# Side-chain swaps in a nanobody against YjcQ

The target is the YjcQ protein from Coriobacteriia: MARDDMHVIMYTILKYLYECLKSGIDPDPLKFSAEALGINERYWTAIVADLANRGYIRGVVVVHKPSGDVVQVVNPSVTIEGVEFMMENSMMQKALDFVKEAKSAIPFV

The starting nanobody, numbered sequentially rather than by an antibody scheme: QLQLVESGGGLVQAGGSMRLSCAASRNFFGYIMGWHRQAPGKQRELVAKILLDVTVYADSVKGRFTISRDNTKNTVYLQMNSLKVEDTAVYYCAALRIVTRETYWGQGTQVTVSS

Co-folded model of the target and the binder:
């Protein structure tokens, strides 16, 4: 796993939902699907379930199965608690630091 | 996987402007998108990168170049103003997958700035 990428992924989800809320636009769950975020389904499920369990997003149903948790996204939205969590400057600053530090490997010849 | 296609390069006079586009094959929400360039005989260097509303620029292009994204079109742009002969290079679009730090590259587009 890369250094602390979970917080950057969480910021991406919360920021998108917040922008939708401010604009009066219904969020598109495909914008933050596992594929769109470039992560595997188990990691995606863990992140989204954690955001929901902490009360940062709603419109998400977590189903606990013997094979693992399943998350269903139904009309998602960010909560006041999620906005307050995100609006602390630490999440945006963490994303900036990640972007500054992340270097692309330059291919050989 | 994520595929990138650059367009918009060509010949431009010094002092001119040009806009590069990078079309991605899918949503790049979990990727740091960027532009790099490689002049003849030099190593490829970072020009700009973007994640959501966060941007980083190389010092040599600050104030002249702007990176932006259109999430609805899966496209990243590089607006280049006040172009100089030393900006002549092949410009490459890059996508860095946040989780793995793997980088996917386009084939590049030539920008030539004539005096």
């Amino acid at each position: 796993m890369a250094r602390d990428d979970m917080h950057v992924i969480m910021y991406t989800i919360l920021k998108y939902l917040y922008e939708c809320l401010k604009s009066g636009i219904d969020p598109d769950p495909l914008k933050f699907s596992a594929e769109a975020l470039g992560i595997n389904e188990r990691y995606w499920t863990a992140i989204v379930a954690d955001l929901a369990n902490r009360g940062y997003i709603r419109g998400v149903v977590v189903v606990h199965k013997p094979s693992g948790d399943v998350v269903q996204v139904v009309n998602p939205s960010v909560t006041i608690e999620g906005v307050e969590f995100m609006m602390e400057n630490s999440m945006m600053q963490k994303a900036l630091d990640f972007v500054k530090e992340a270097k692309s490997a330059i291919p050989f010849v | 996987q994520l595929q990138l296609v650059e367009s918009g390069g060509g010949l431009v006079q010094a002092g001119g402007s040009m806009r590069l586009s990078c079309a991605a094959s899918r949503n790049f929400f979990g990727y740091i998108m960027g532009w790099h360039r490689q002049a003849p005989g030099k190593q490829r260097e970072l020009v700009a990168k973007i994640l959501l509303d966060v941007t980083v620029y190389a010092d040599s292009v600050k104030g002249r170049f702007t990176i932006s994204r259109d999430n609805t079109k899966n496209t990243v742009y590089l607006q280049m103003n006040s172009l100089k002969v030393e900006d002549t290079a092949v410009y490459y679009c890059a996508a860095l997958r946040i989780v793995t730090r793997e980088t996917y590259w386009g084939q590049g587009t030539q920008v030539t700035v004539s005096s």

All structures and binding outcomes here are computed predictions, with nothing measured in the laboratory.

1. Thr103→Tyr, in the nanobody's CDR3, sharply lowers predicted affinity. The threonine lies against the target's Ser104 and hydrogen-bonds to it, whereas the tyrosine variant cannot be placed reliably on the target. In the starting pose, a large ring may be a poor substitute for that short polar contact. The starting design remains the running best.

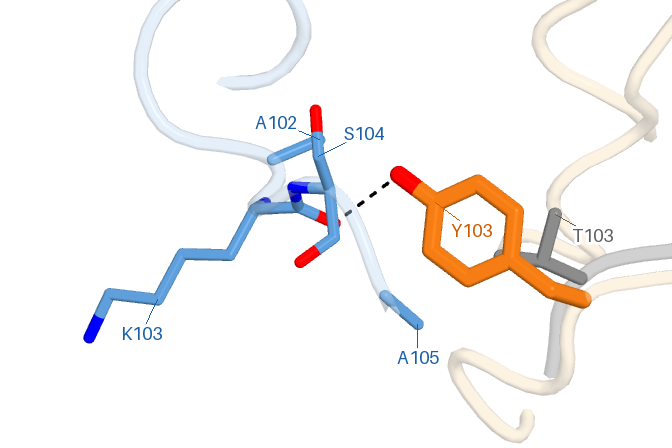
Thr103→Tyr beside target residues Ala102 to Ala105, with the old side chain gray, the new one orange and the target blue. The close-ups each come from a single predicted structure, whose polar contacts are dashed; the text goes by what most predictions agree on, which may be fewer bonds.

2. Phe29→Ser, in CDR1, greatly reduces predicted binding. The phenylalanine nestles among the target's Thr12, Tyr16, Lys31 and Ala36, and its backbone hydrogen-bonds to that of Ala36. With serine, no dependable pose emerges, which suggests that this patch needs a substantial nonpolar side chain.

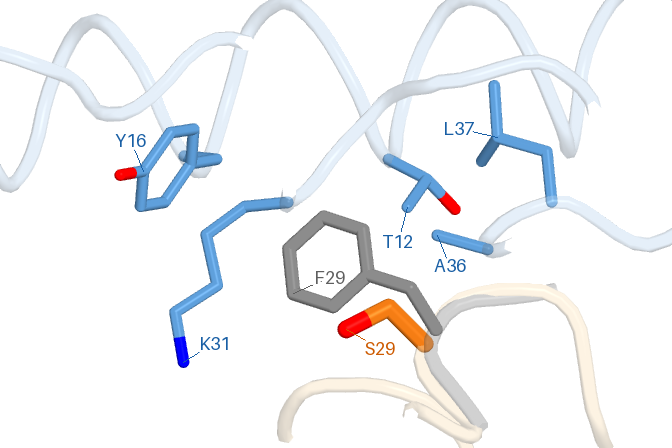
Phe29→Ser, overlaid on the earlier pose, near target Thr12, Tyr16, Lys31 and Ala36.

3. With Thr103→Leu, predicted affinity is lower. Leucine reaches the target's Val109 but has no hydroxyl to offer its Ser104. The nanobody's framework also loses contacts, including a hydrogen bond from Trp105 to the backbone of target Ala105. The new hydrophobic contact apparently does not repay these losses.

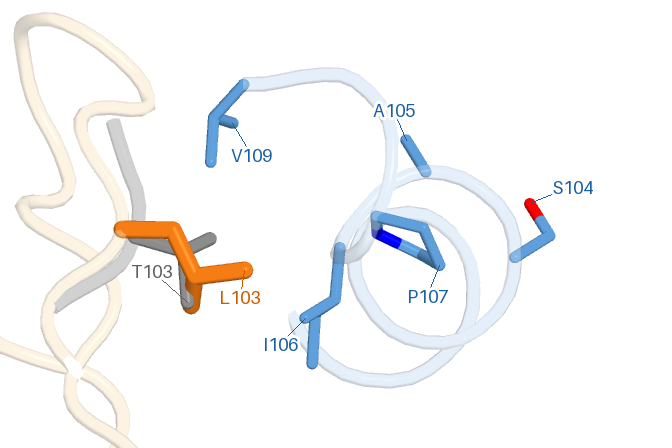
Thr103→Leu with target Ser104, Ala105 and Val109.

4. Val99→Trp and Thr103→His, made together in CDR3, reduce predicted binding. The nanobody docks differently: its residue 99 leaves target Ile39 for Asp4, His7, Val8, Met91 and Met92, while its residue 103 trades target Ser104 for Pro107. Neither swap can be blamed alone, but the tryptophan's broad contacts do not ensure a better interface.

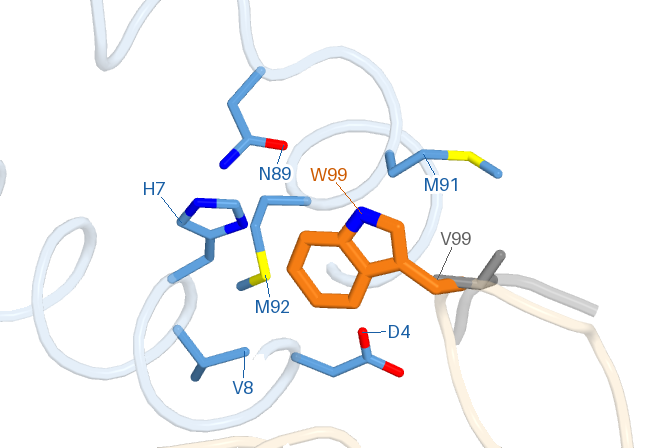
Val99→Trp near target Asp4, His7, Val8 and Met92, with the old binder overlaid on the new pose.

5. The CDR2 pair Asp53→Tyr and Val54→Tyr gives much lower predicted affinity. The aspartate forms a salt bridge with target Lys15 and a hydrogen bond with Tyr11, and the valine touches target Met92, Ala95, Leu96 and Val99. The variant has no trustworthy pose. Lost charge, added bulk or both could be responsible.

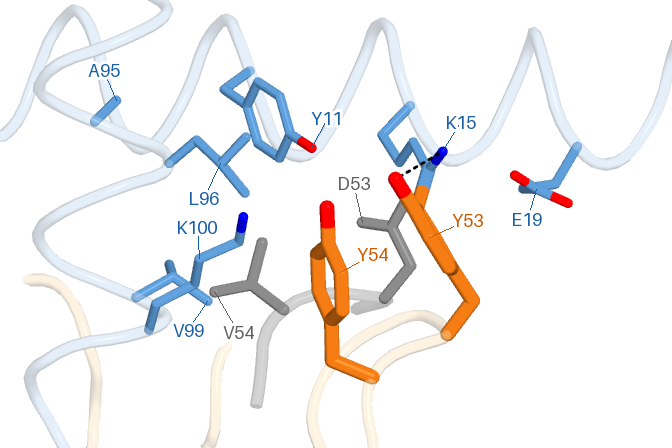
Asp53→Tyr and Val54→Tyr with target Tyr11, Lys15, Leu96 and Val99.

6. Leu52→Val, in CDR2, improves predicted binding, and this variant becomes the running best. The shorter side chain keeps target Thr12 and Lys15 but releases Tyr11, and the pose shifts. Nanobody Asn27 gains a hydrogen bond to the backbone of target Leu30, and nanobody Asp53 settles against Lys15, although nanobody Phe29 loses its hold on target Ala36. The benefit may come from this reseating more than from valine's own contacts.

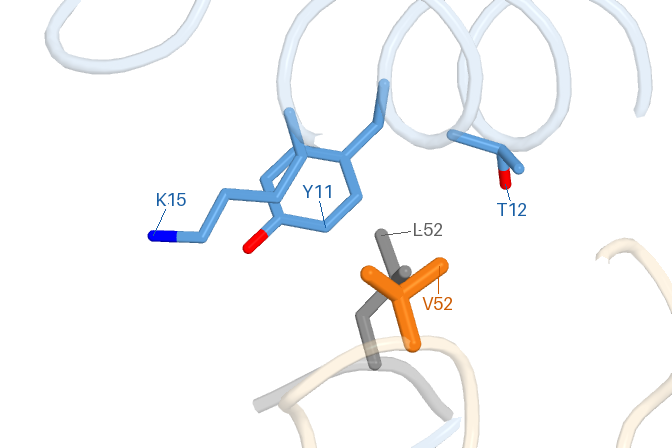
Leu52→Val beside target Tyr11, Thr12 and Lys15.

7. Phe29→Leu, in CDR1, raises predicted affinity and joins Val52 in the running best. Leucine retains target Thr12 and Tyr16, adds Phe32 and Leu37, and restores the backbone hydrogen bond with Ala36. It gives up target Lys31, which nanobody Asn27 now engages. A branched aliphatic group seems to fit this hydrophobic patch better than a flat ring.

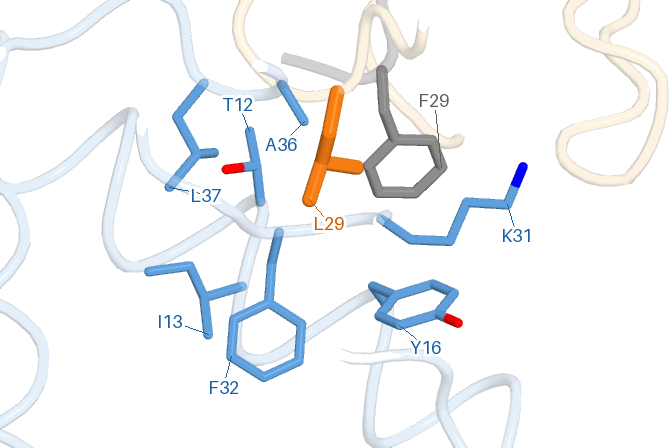
Phe29→Leu among target Thr12, Tyr16, Phe32, Ala36 and Leu37.

8. After Val54→Trp, in CDR2, predicted binding is greatly reduced. In the running best, the valine lies against target Tyr11 and Lys100. Tryptophan keeps both and adds Leu96, but nanobody Asn27 loses its hydrogen bonds and nanobody Leu51 parts from target Val99. The bulky indole may lever other residues out of position.

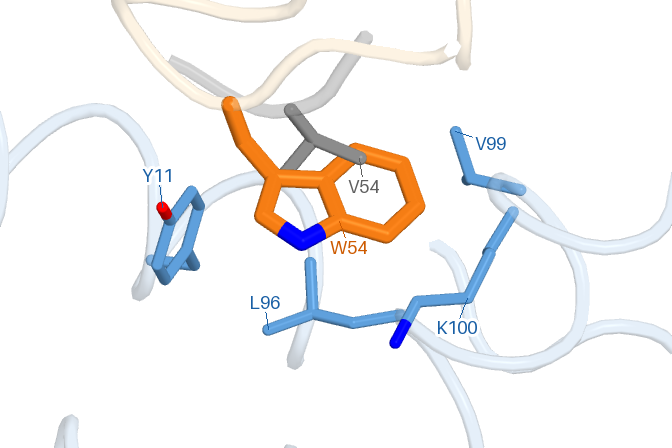
Val54→Trp with target Tyr11, Leu96, Val99 and Lys100.

9. Thr103→Tyr, now made on the current running best, leaves predicted binding essentially unchanged and is not kept. Here the threonine touches target Phe108 and Val109, with no bond to Ser104, and tyrosine touches Pro107 instead. The swap that was so costly in the starting design may be tolerated because there is no longer a hydrogen bond to lose.

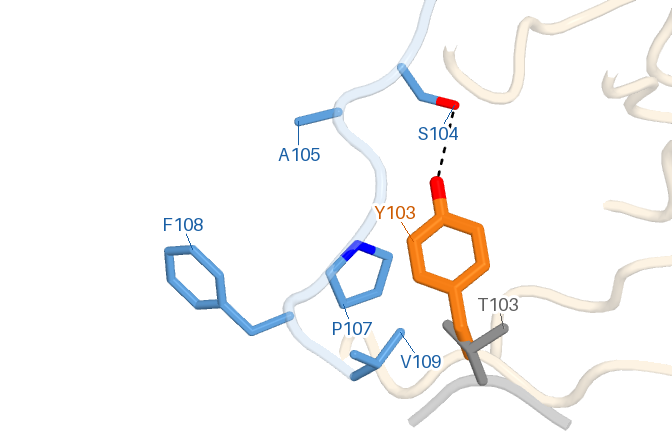
Thr103→Tyr near target Pro107, Phe108 and Val109.

10. Lys49→Leu, in CDR2, lowers predicted affinity. The lysine donates a hydrogen bond to the backbone of target Val99. Leucine can only rest against target Val99, Ala102 and Lys103, and the nanobody's Val54 and Val56 both lose target Lys100. Nonpolar contact appears to be an inadequate replacement for the polar anchor.

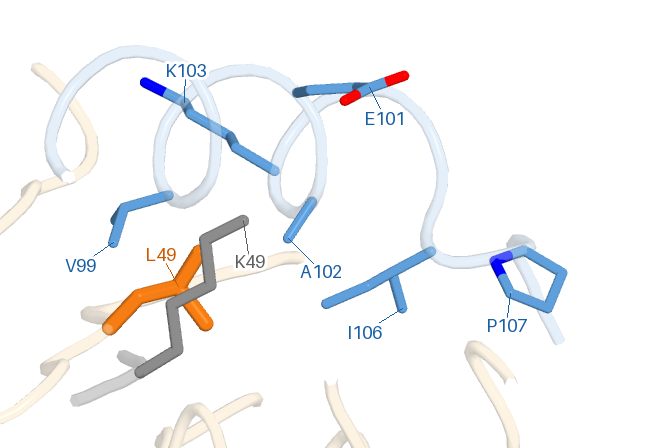
Lys49→Leu beside target Val99, Ala102 and Lys103.

11. Predicted affinity falls steeply with Gly30→Ser, in CDR1. The glycine makes a main-chain hydrogen bond with target Ala36, and the serine variant finds no convincing placement. So close an approach may leave no room for a side chain, or the loop may need backbone angles that favor glycine.

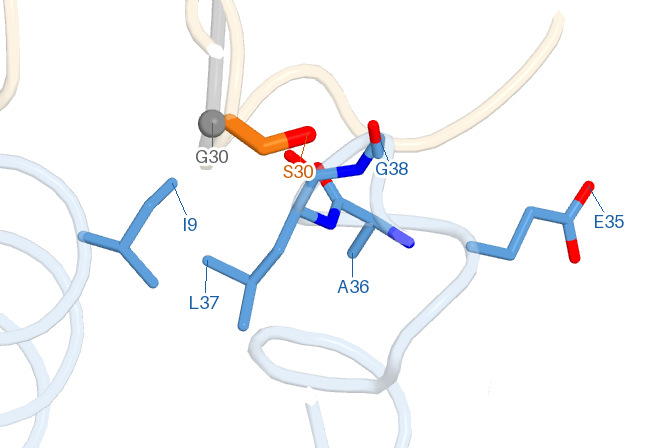
Gly30→Ser, overlaid on the earlier pose, near target Ala36, Leu37 and Gly38.

12. Lys49→Ile strongly reduces predicted binding. Like leucine, isoleucine touches target Val99 and Lys103 but cannot supply the hydrogen bond to the backbone, again pointing to a role for the lysine's amino group. The contacts do not clearly explain why isoleucine costs more.

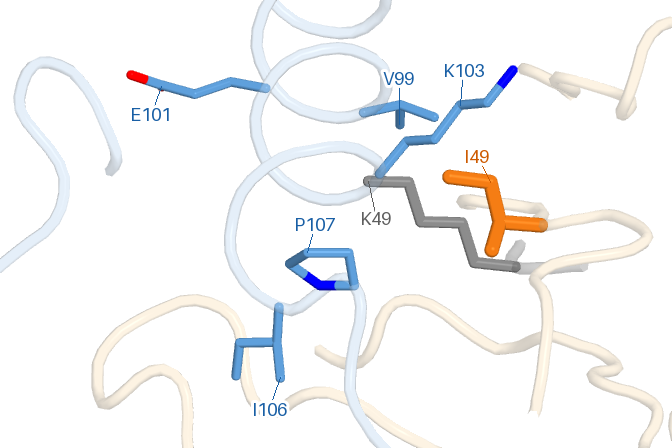
Lys49→Ile with target Val99, Glu101 and Lys103.

13. With Tyr31→Ala, in CDR1, predicted affinity is much lower. The ring covers target Gly38, whereas alanine makes no lasting contact. Nanobody Asn27, Leu29 and Leu51 also lose interactions, with target Lys31, Leu37 and Thr12 respectively. A glycine leaves the backbone exposed for a ring to lie on, and that support probably steadies the neighboring loops.

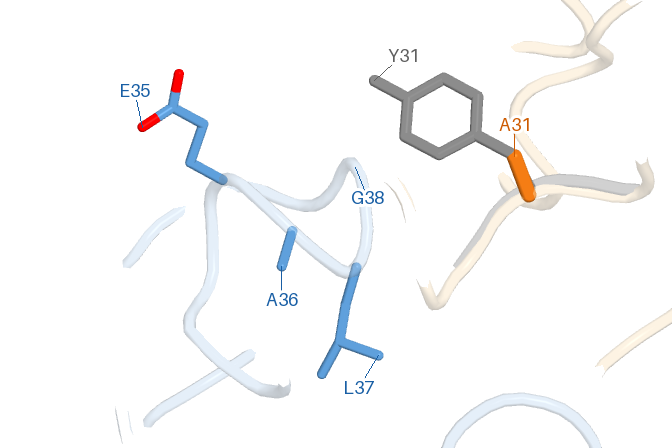
Tyr31→Ala beside target residues Glu35 to Gly38.

14. Combining Lys49→Leu with Val56→Trp in CDR2 reduces predicted binding severely. The hydrogen bond to target Val99 disappears, the nanobody's residue 56 moves from target Lys100 to Lys103, and its Asn27 loses its hydrogen bonds. Since Lys49→Leu alone does less harm, the tryptophan seems to add a penalty in this setting.

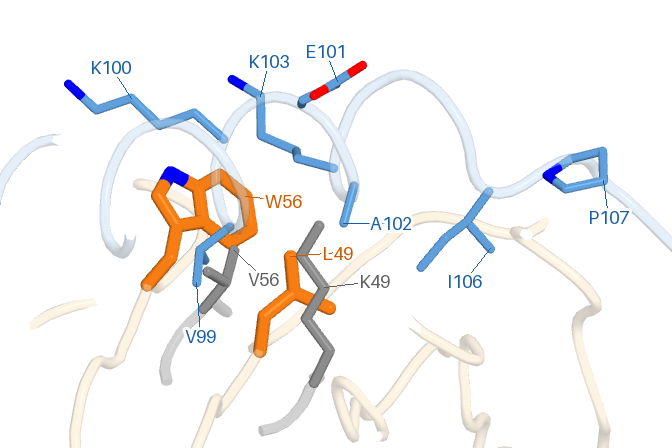
Lys49→Leu and Val56→Trp near target Val99, Lys100 and Lys103.

15. Leu51→Gln, in CDR2, brings a large drop in predicted affinity. The leucine spans target Thr12 and Val99, which lie on separate helices. No reliable pose is found with glutamine, plausibly because its amide is costly to bury at a largely nonpolar junction.

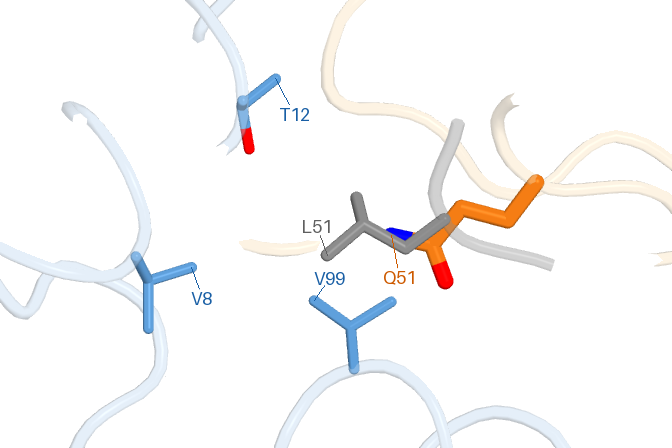
Leu51→Gln with target Val8, Thr12 and Val99.

16. Arg26→His in CDR1 and Val99→Tyr in CDR3 together improve predicted binding, and both enter the running best. Histidine stays against target Glu35 but forfeits arginine's salt bridge. Where valine touches target Ile9 and Ile39, tyrosine meets Gly38, Ile39 and Tyr43 and hydrogen-bonds to Asn40. A ring with a hydroxyl plausibly suits this partly polar surface, but neither swap is tested alone, so the gain belongs to the pair.

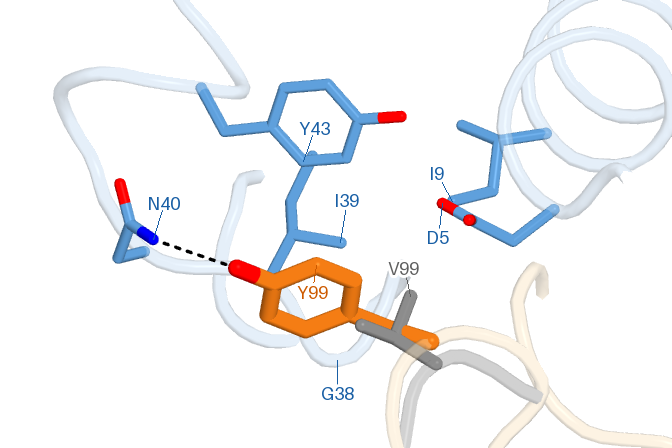
Val99→Tyr among target Gly38, Ile39, Asn40 and Tyr43.

17. Ile98→Tyr, in CDR3, gives lower predicted affinity and is dropped. Isoleucine sits against target Asp5 and Val8. Tyrosine keeps these, reaches target Arg3 and Val99, and adds a backbone hydrogen bond with Arg3, while nanobody Tyr99 loses target Gly38. The ring may disturb its neighbor, though the contacts alone do not account for the decline.

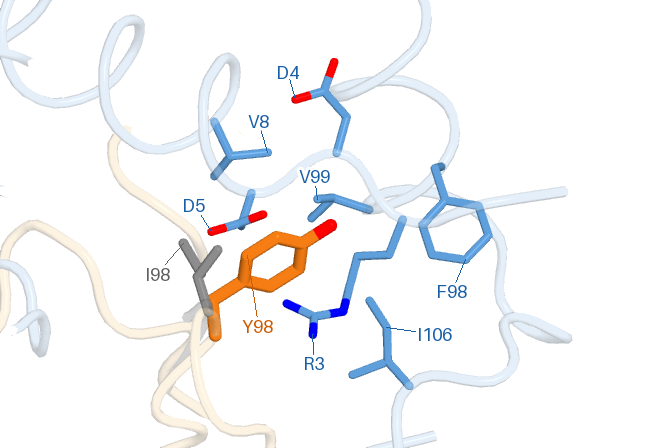
Ile98→Tyr beside target Arg3, Asp5, Val8 and Val99.

The best design overall carries Arg26→His, Phe29→Leu, Leu52→Val and Val99→Tyr. Its interface is modelled with confidence, and its predicted affinity is far higher than that of the starting nanobody.

Final sequence: QLQLVESGGGLVQAGGSMRLSCAASHNFLGYIMGWHRQAPGKQRELVAKILVDVTVYADSVKGRFTISRDNTKNTVYLQMNSLKVEDTAVYYCAALRIYTRETYWGQGTQVTVSS

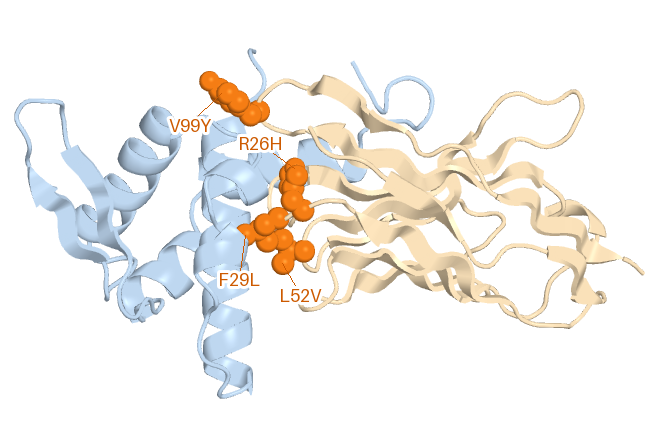
The final complex, with the target pale blue, the nanobody pale orange and the side chains that differ from the start as orange spheres.

Against YjcQ, the predictions favor a CDR1 that fits closely along target residues 35 to 38. This calls for a medium-sized hydrophobic residue at nanobody position 29, where leucine does best of those tried, glycine at 30 for the backbone approach to target Ala36, and tyrosine at 31 to cover target Gly38.

In CDR2, they favor compact nonpolar side chains alongside polar anchors. The nanobody's Leu51, Val52, Val54 and Val56 lie against the target's helices, its Lys49 bonds to the backbone of target Val99, and its Asp53 pairs with target Lys15 and Tyr11, although that aspartate is never changed alone.

In CDR3, isoleucine is preferred over tyrosine at 98, and tyrosine at 99 is favored in combination with histidine at 26. Threonine at 103 appears to matter mainly when the pose lets it bond to target Ser104.

The swaps to avoid in the nanobody are polar residues at 29 or 51, a side chain at 30, truncation at 31, aliphatic residues at 49, and large aromatics at 54 and probably 56. Extra local contacts tend not to improve predicted binding when they cost established interactions elsewhere.